Q: What is the target?

A: It is a pyridoxamine 5'-phosphate oxidase-related FMN-binding protein from Ilyobacter.

Q: Here is its sequence: MKSIKELKNLISKIGSKQLFAVLATSNKNQPYTSLVAFALTEDLKKLVFITPRDTRKFQYLSENNNVSLMIDNSENQKVDISKAVGITITGKSRDSSGEERENLLNLFITKHPQMNEFAFSKGCSVVSVDINRYDVVERFQNVSVLEFSKNS

And here is the starting 94-residue minibinder: SSEDLFFRDMSKVLIGESLRLLREGQPAKARRFLAIFFQAFAQDFGLTYDQLIERLRQFKAAAEQERARQPEAVTQLVAIVNDLIGEAKAARDS

Structure prediction before any mutation:
């Protein structure tokens, strides 16, 4: 059974190696999924992704800020189910601004340096997800939960 | 446009990842990865099939710029993209 420190290290390792997440948003109780490049903050309390505002995902985020994201570690090899890890991230989105926006943008560019011109373009939102919870599934359905107190 | 910049910059990332998977002997994974991306991209930006086909052709042209460095991997990547173009044309025409 993993300690909190071990669980945070696993999440951080997978989150730093994976480039994309599946983002789940809502449109009036209808789920919609899309693909986003993302980065996690070092304290694991926030996720950033950047999207043009003229996308379906951004329109849905503007109407409902409850989101979920899914990442996994199935990158490079034939699947060994005993080593497979999936992570569900649950939180609330915000269109970031000011100093927070600049910090998150720099975090994103550090992980995704090839997306620099897109990330600085005028039509983009730097979306912050305040993370409530990680659900980590590994090794034949072992489930671990990292949950932050709801507080703002 | 922010769509054009997104696609150009994201294409660089996708080409790099796809070529890595191909060099590592994982062509099915590379194909699935690209199919999912282009479907999601088309859906999210509301592209017609003709617009999707044009974006796939742009991606292929960008991938060709890696050929001198990785000729066999680029040959495989181009074949994957041609298959996706064929699927998009078939869906458009049905």

Where do they meet?

A: Binder helix 1 lies against target F20, M115 and F118, a hydrophobic patch bordered by E117. Helix 2 reaches target Y32, L35, P52, T55 to K57, and E75. All structures and effects described here come from computational prediction rather than measurement.

Q: Which way does affinity move with Q26E?

A: It is predicted to stay put, so the starting design remains the current lead. This binder loop residue trades glancing contact with target E75 and Q77 for equally faint contact with V79.

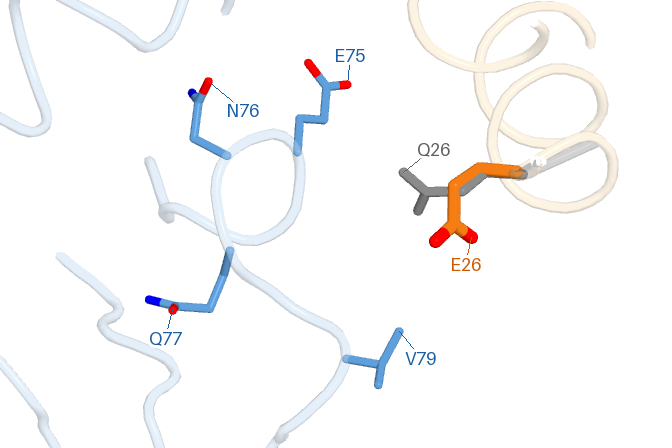
Q26E near target E75, Q77 and V79, with the old side chain gray, the new one orange and target residues blue. Each close-up shows one of several predicted models, with close polar atoms joined by dashes; the discussion ignores those that don't recur across predictions.

Q: Say we introduce M10F. Gain, loss or no real change?

A: No real change is predicted, and it is not kept. The ring on helix 1 retains methionine's contacts with target F20 and M115 and adds A37 and F118, suggesting room for a larger hydrophobe.

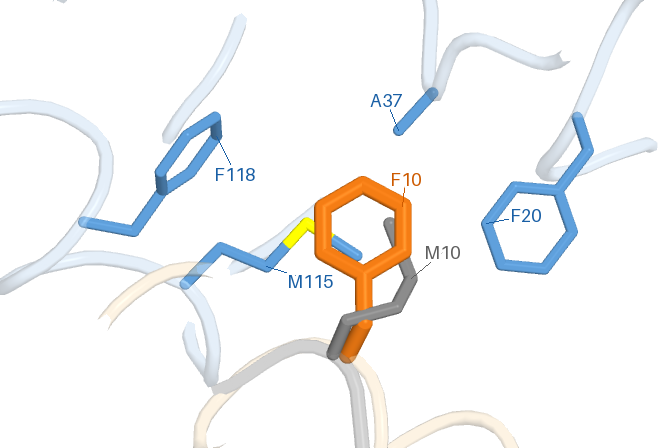
M10F among target F20, A37, M115 and F118.

Q: If we make D9E+E17R+Q26L, do we lose affinity?

A: Yes, predicted affinity falls, and the lead stands. In helix 1, D9 hydrogen-bonds to the backbone of target E117 and F118, and E17 touches target L19. The mutant cannot be placed reliably, so contacts cannot identify the cause.

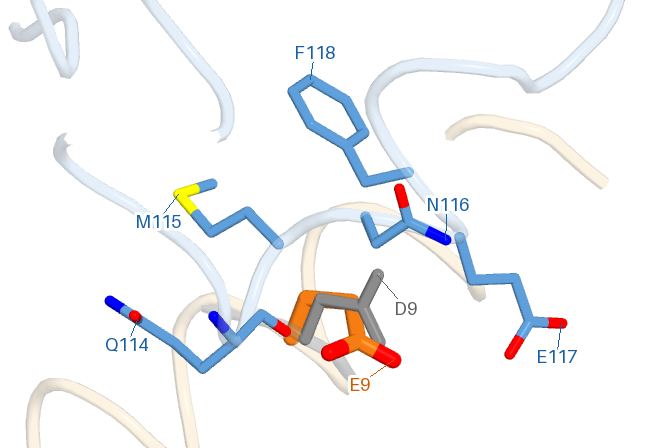
D9E beside target Q114, M115, E117 and F118.

Q: Imagine the current lead with only E17N+K29H+F45Y changed. How does it compare?

A: Expected affinity is lower, so it is dropped. In the lead, E17 meets target L19, while K29 and F45 on helix 2 meet target E75 and the P52/T55 pair, respectively. Where their replacements sit is uncertain.

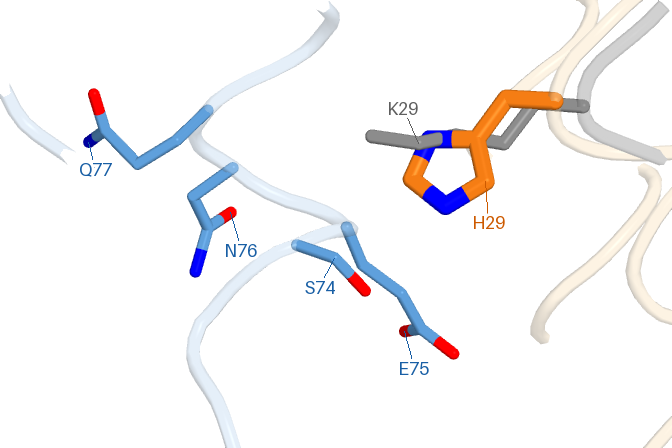
K29H near target S74, E75, N76 and Q77.

Q: Weaker or stronger with S2N?

A: Much stronger in the prediction, and this becomes the current lead. At the start of helix 1, serine rests against target G123, whereas asparagine hydrogen-bonds to the target K122 backbone. Its longer reach may help seat the helix: binder F6, V13 and E17 gain contacts with target P52, M115 and F20, respectively, although binder D44 loses a hydrogen bond to target R56.

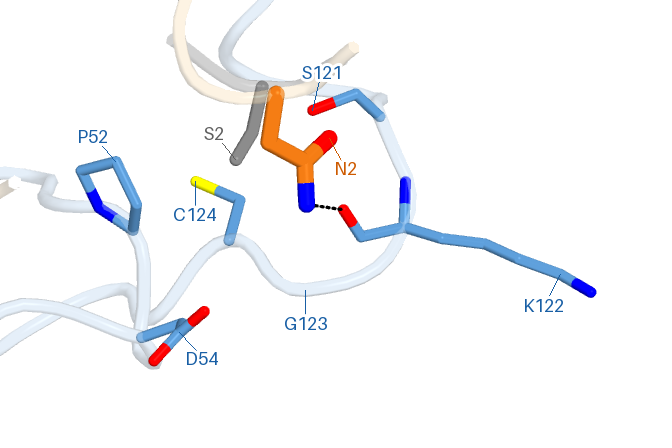
S2N near target S121, K122 and G123.

Q: Where does affinity go with M10R+I36L+Q43A?

A: Sharply downward, by prediction, so the lead holds. R10 bonds to the target I50 backbone but leaves target F20 and brings a charge into hydrophobic surroundings, a plausible cost. On helix 2, L36 keeps target L35, while A43 largely lets go of target Y32. Any of the three could contribute.

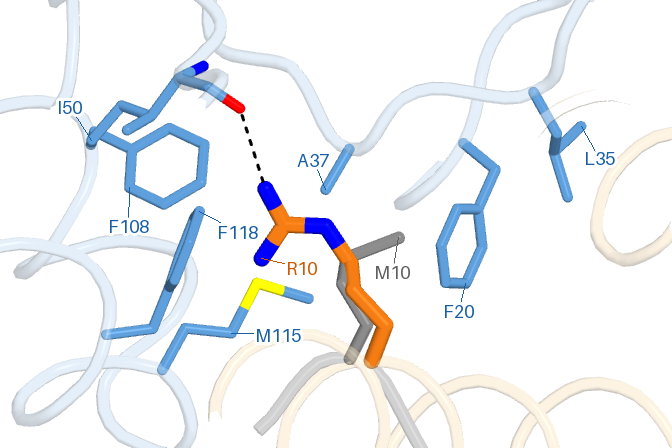
M10R amid target F20, I50, M115 and F118.

Q: Suppose we introduce E17L. Gain, loss or neither?

A: A large predicted loss, and it is discarded. Binder E17 lies against target L19 and F20, so leucine might seem suitable, yet it yields no dependable binding arrangement. The contacts do not explain this.

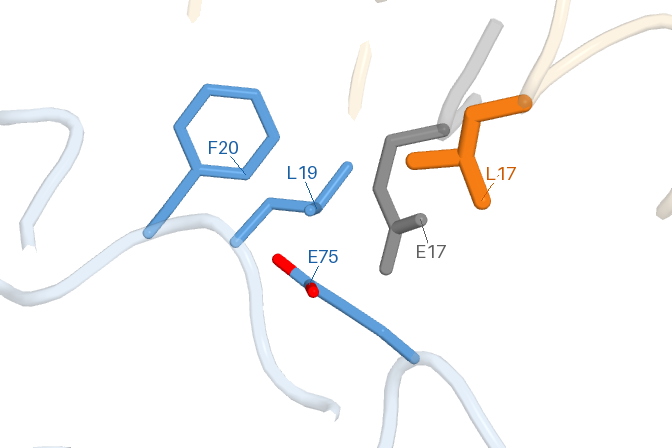
E17L near target L19, F20 and E75.

Q: Does Q26N+F37V+Q43I cost affinity?

A: Yes, modelled affinity falls, and the lead is unchanged. The binder shifts, and position 26 loses its hydrogen bond to the target S74 backbone. On helix 2, V37 keeps target L35 and adds F20, but I43 only grazes target Y32. The individual effects cannot be separated.

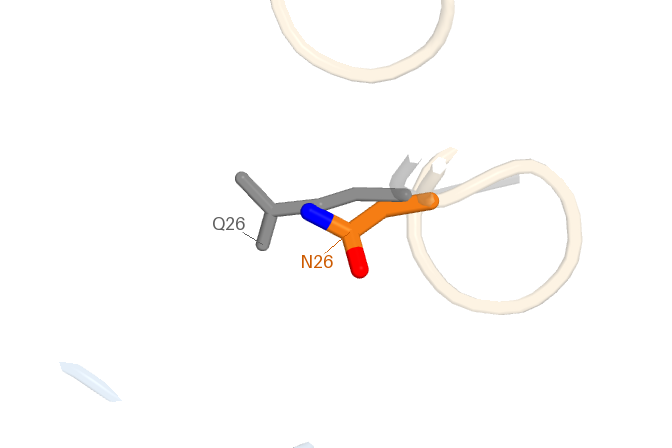
Q26N with the old binder laid onto the new pose and no target residue close enough to draw.

Q: How would a version differing only by K12P+Q26M+I36V compare?

A: Its predicted affinity is far lower, and it is dropped. The original residues touch target Q114, S74 and the S34/L35 pair, respectively, while the mutant has no trustworthy placement. Proline may disrupt helix 1, though it is not tested alone.

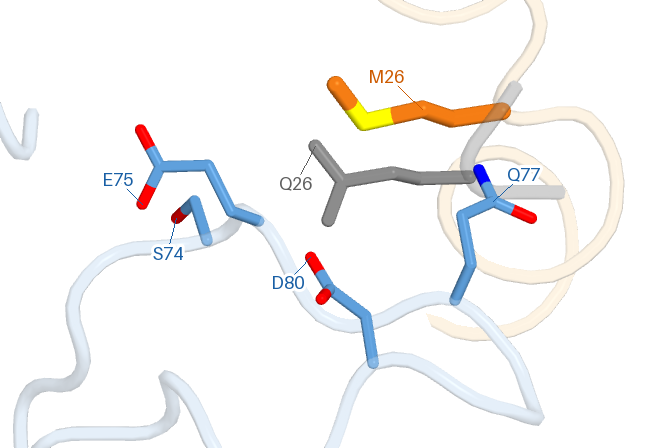
Q26M near target S74, E75, Q77 and D80.

Q: Is the binder weaker or stronger with D9P+E17Q+Q26V?

A: Far weaker, as modelled, so the lead stays. Proline removes the D9 side chain that bonds to the target F118 backbone and may distort helix 1. The lead's contacts from E17 and Q26 are also at risk, but the new complex is too uncertain to interpret.

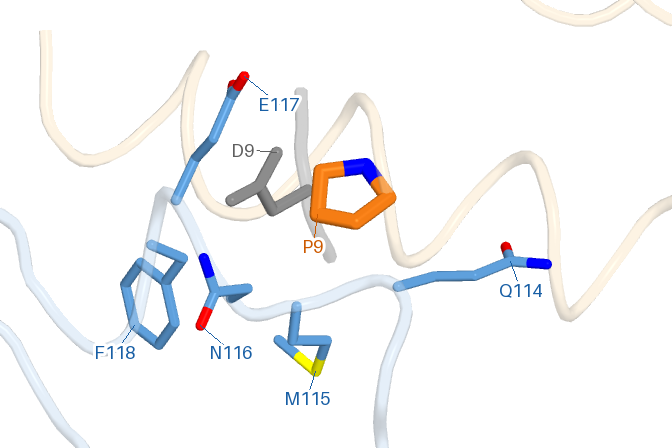
D9P beside target Q114, M115, E117 and F118.

Q: Which direction does L5H take affinity?

A: Essentially nowhere in the prediction, and leucine stays. L5 on helix 1 leans against target E117 and F118, whereas histidine only brushes target F118 and S121. That packing appears to contribute little.

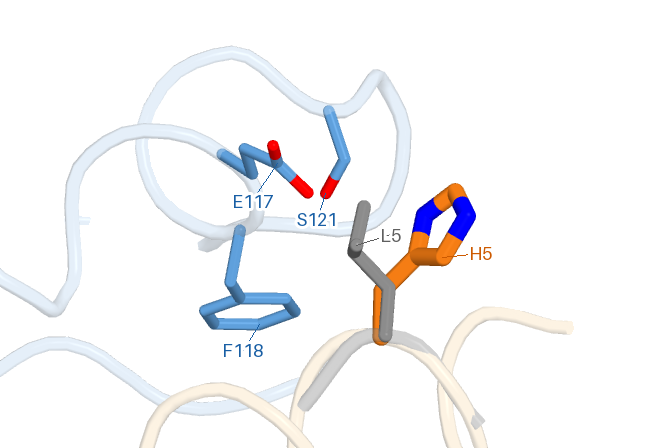
L5H near target E117, F118 and S121.

Q: Say we build in Q39R+Q43E. Gain, loss or no real change?

A: A predicted gain, giving a new current lead that also carries S2N. On helix 2, Q39 has no steady partner, but arginine hydrogen-bonds to both the side chain and backbone of target T33. E43 preserves the contact with target Y32. Arginine's reach may explain the gain, though neither mutation is isolated.

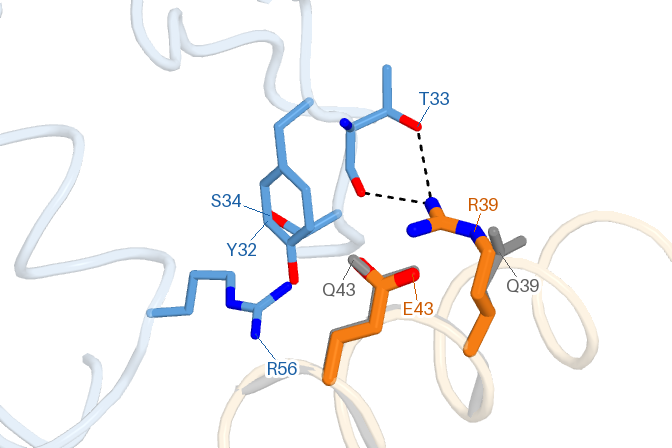
Q39R+Q43E beside target Y32, T33, S34 and R56.

Q: If we make F6N+A40E, does affinity fall?

A: Yes, steeply in the prediction, and both are rejected. E40 on helix 2 gains a hydrogen bond to target S34 and a salt bridge to target K57. However, F6 on helix 1 spans target P52, M115 and F118, and asparagine keeps only F118. Lost hydrophobic packing may outweigh the new bonds, or glutamate may fit poorly where alanine sat.

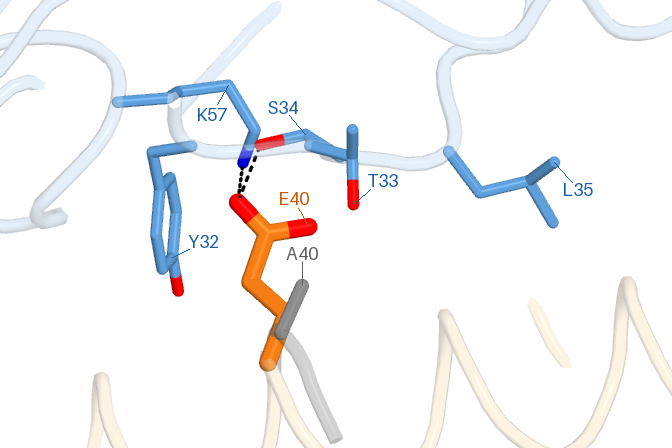
A40E among target Y32, S34, L35 and K57.

Q: Picture the current lead with L5W+R8Y+F45M. How does it compare?

A: Computed affinity is much lower, so the lead holds. W5 keeps leucine's partners, but Y8 on helix 1 loses the salt bridge to target E117, and M45 retains target T55 while losing P52. Either loss could matter.

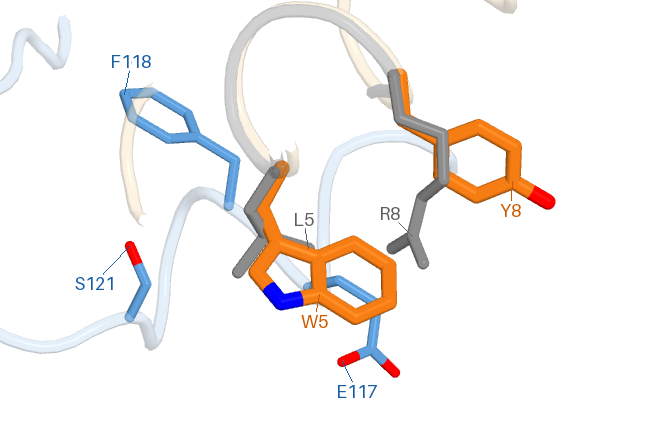
L5W+R8Y near target E117, F118 and S121.

Q: Weaker or stronger with D9E alone?

A: Neither, by prediction, so aspartate stays. Glutamate keeps the bond to the target F118 backbone and adds one to that of E117. It also approaches the negative charge of target E117, which may cancel the benefit.

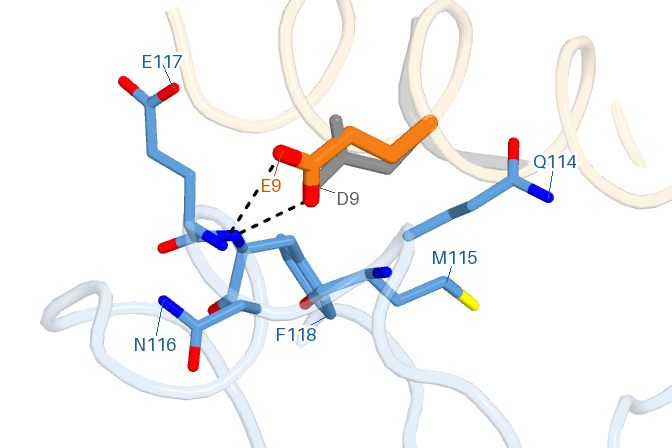
D9E alongside target Q114, M115, E117 and F118.

Q: Which way does affinity move with L5V+V13Y+R32Q?

A: Downward, as predicted, and the design is dropped. V5 keeps leucine's contacts, and Q32 on helix 2 loses only a faint touch with target D72. Y13 retains target F20 and M115 and adds contacts including a hydrogen bond to target H112. Binder F6, K12 and E17 each lose a contact, however, so its bulk may displace them.

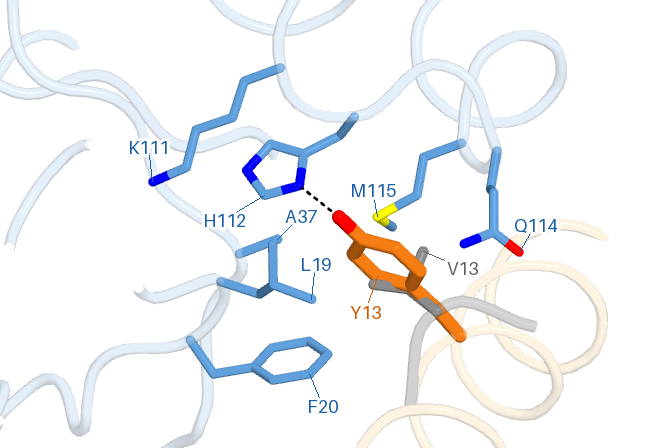
V13Y among target L19, F20, H112, Q114 and M115.

Q: Suppose we introduce L5R+R8L+D44N. Gain, loss or neither?

A: A large computed loss, leaving the lead in place. R5 trades target E117 for S121, and L8 loses the salt bridge to target E117. On helix 2, N44 still bonds to target Y32 but loses the salt bridge to target K57 and the backbone bond to R56. The missing charge pairs are plausible causes.

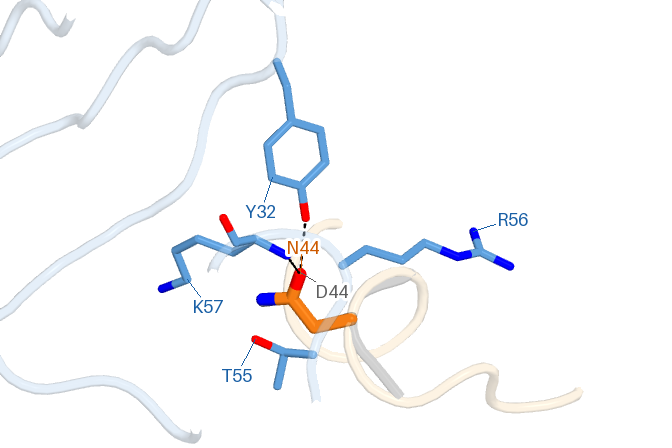
D44N beside target Y32, T55, R56 and K57.

Q: Do we lose affinity with M10F+Q26N+K29R?

A: No, predicted affinity rises, and this becomes the current lead. F10 keeps target F20 and M115 and adds L35, V36 and A37. N26 retains the bond to the target S74 backbone and touches target E75. R29 keeps lysine's links to target Q18 and D72, adding bonds to the target D72 and S74 backbones and a salt bridge to E75. Arginine's branched, charged tip seems suited to this acidic region, and M10F alone is neutral in the starting design, but no single mutation can be credited.

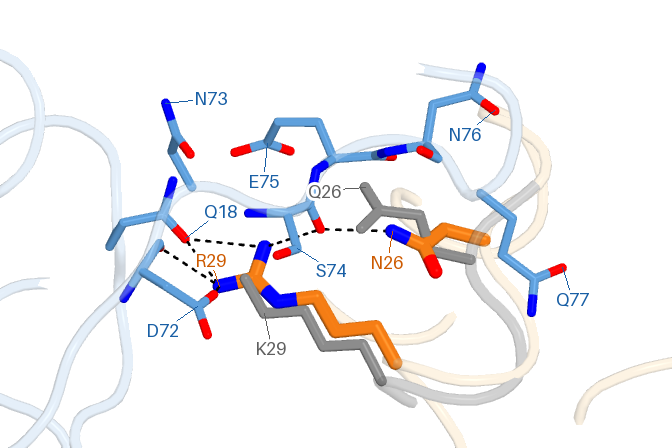
Q26N+K29R near target Q18, D72, N73, S74 and E75.

Q: Which design is best overall?

A: The one carrying S2N+M10F+Q26N+K29R+Q39R+Q43E. Its interface is confidently modelled, and it is predicted to bind far better than the start.

Its sequence is: SNEDLFFRDFSKVLIGESLRLLREGNPARARRFLAIFFRAFAEDFGLTYDQLIERLRQFKAAAEQERARQPEAVTQLVAIVNDLIGEAKAARDS

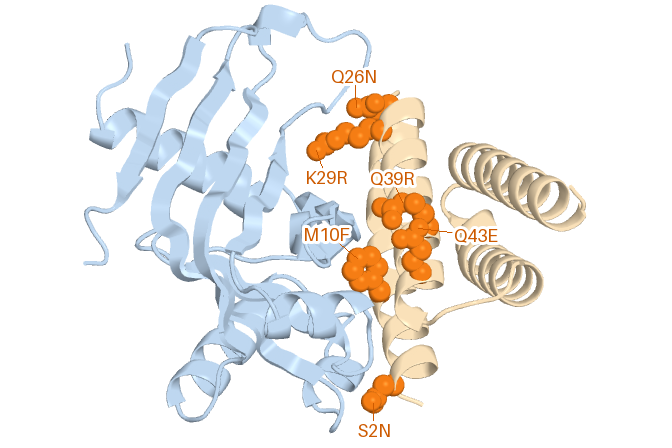
The whole final complex, with the target pale blue, the binder pale orange and side chains that differ from the start as orange spheres.

Q: What does this target want from a binder?

A: The predictions favor a hydrophobic center. Binder F6, F10, V13 and L14 cover the patch around target F20, M115 and F118, with methionine also acceptable at position 10. Binder F33, I36 and F37 gather around target L35, and binder F45 meets target P52.

Around that center, they favor matched polar partners: binder R8 with target E117, an acid at position 9 with the target F118 backbone, R29 with target D72 and E75, R39 with target T33, and D44 with target K57. Much of that support comes from combined mutations. Asparagine at binder position 2 gives the only isolated gain, although its hydrogen bond is not among the final contacts. Binder positions 5 and 26 tolerate some change.

The predictions disfavor leucine in place of binder E17. Less certainly, they argue against proline in helix 1, a charge at position 10, a small polar residue at 6, bulkier residues at 13 or 40, and removing the salt bridges at 8 and 44.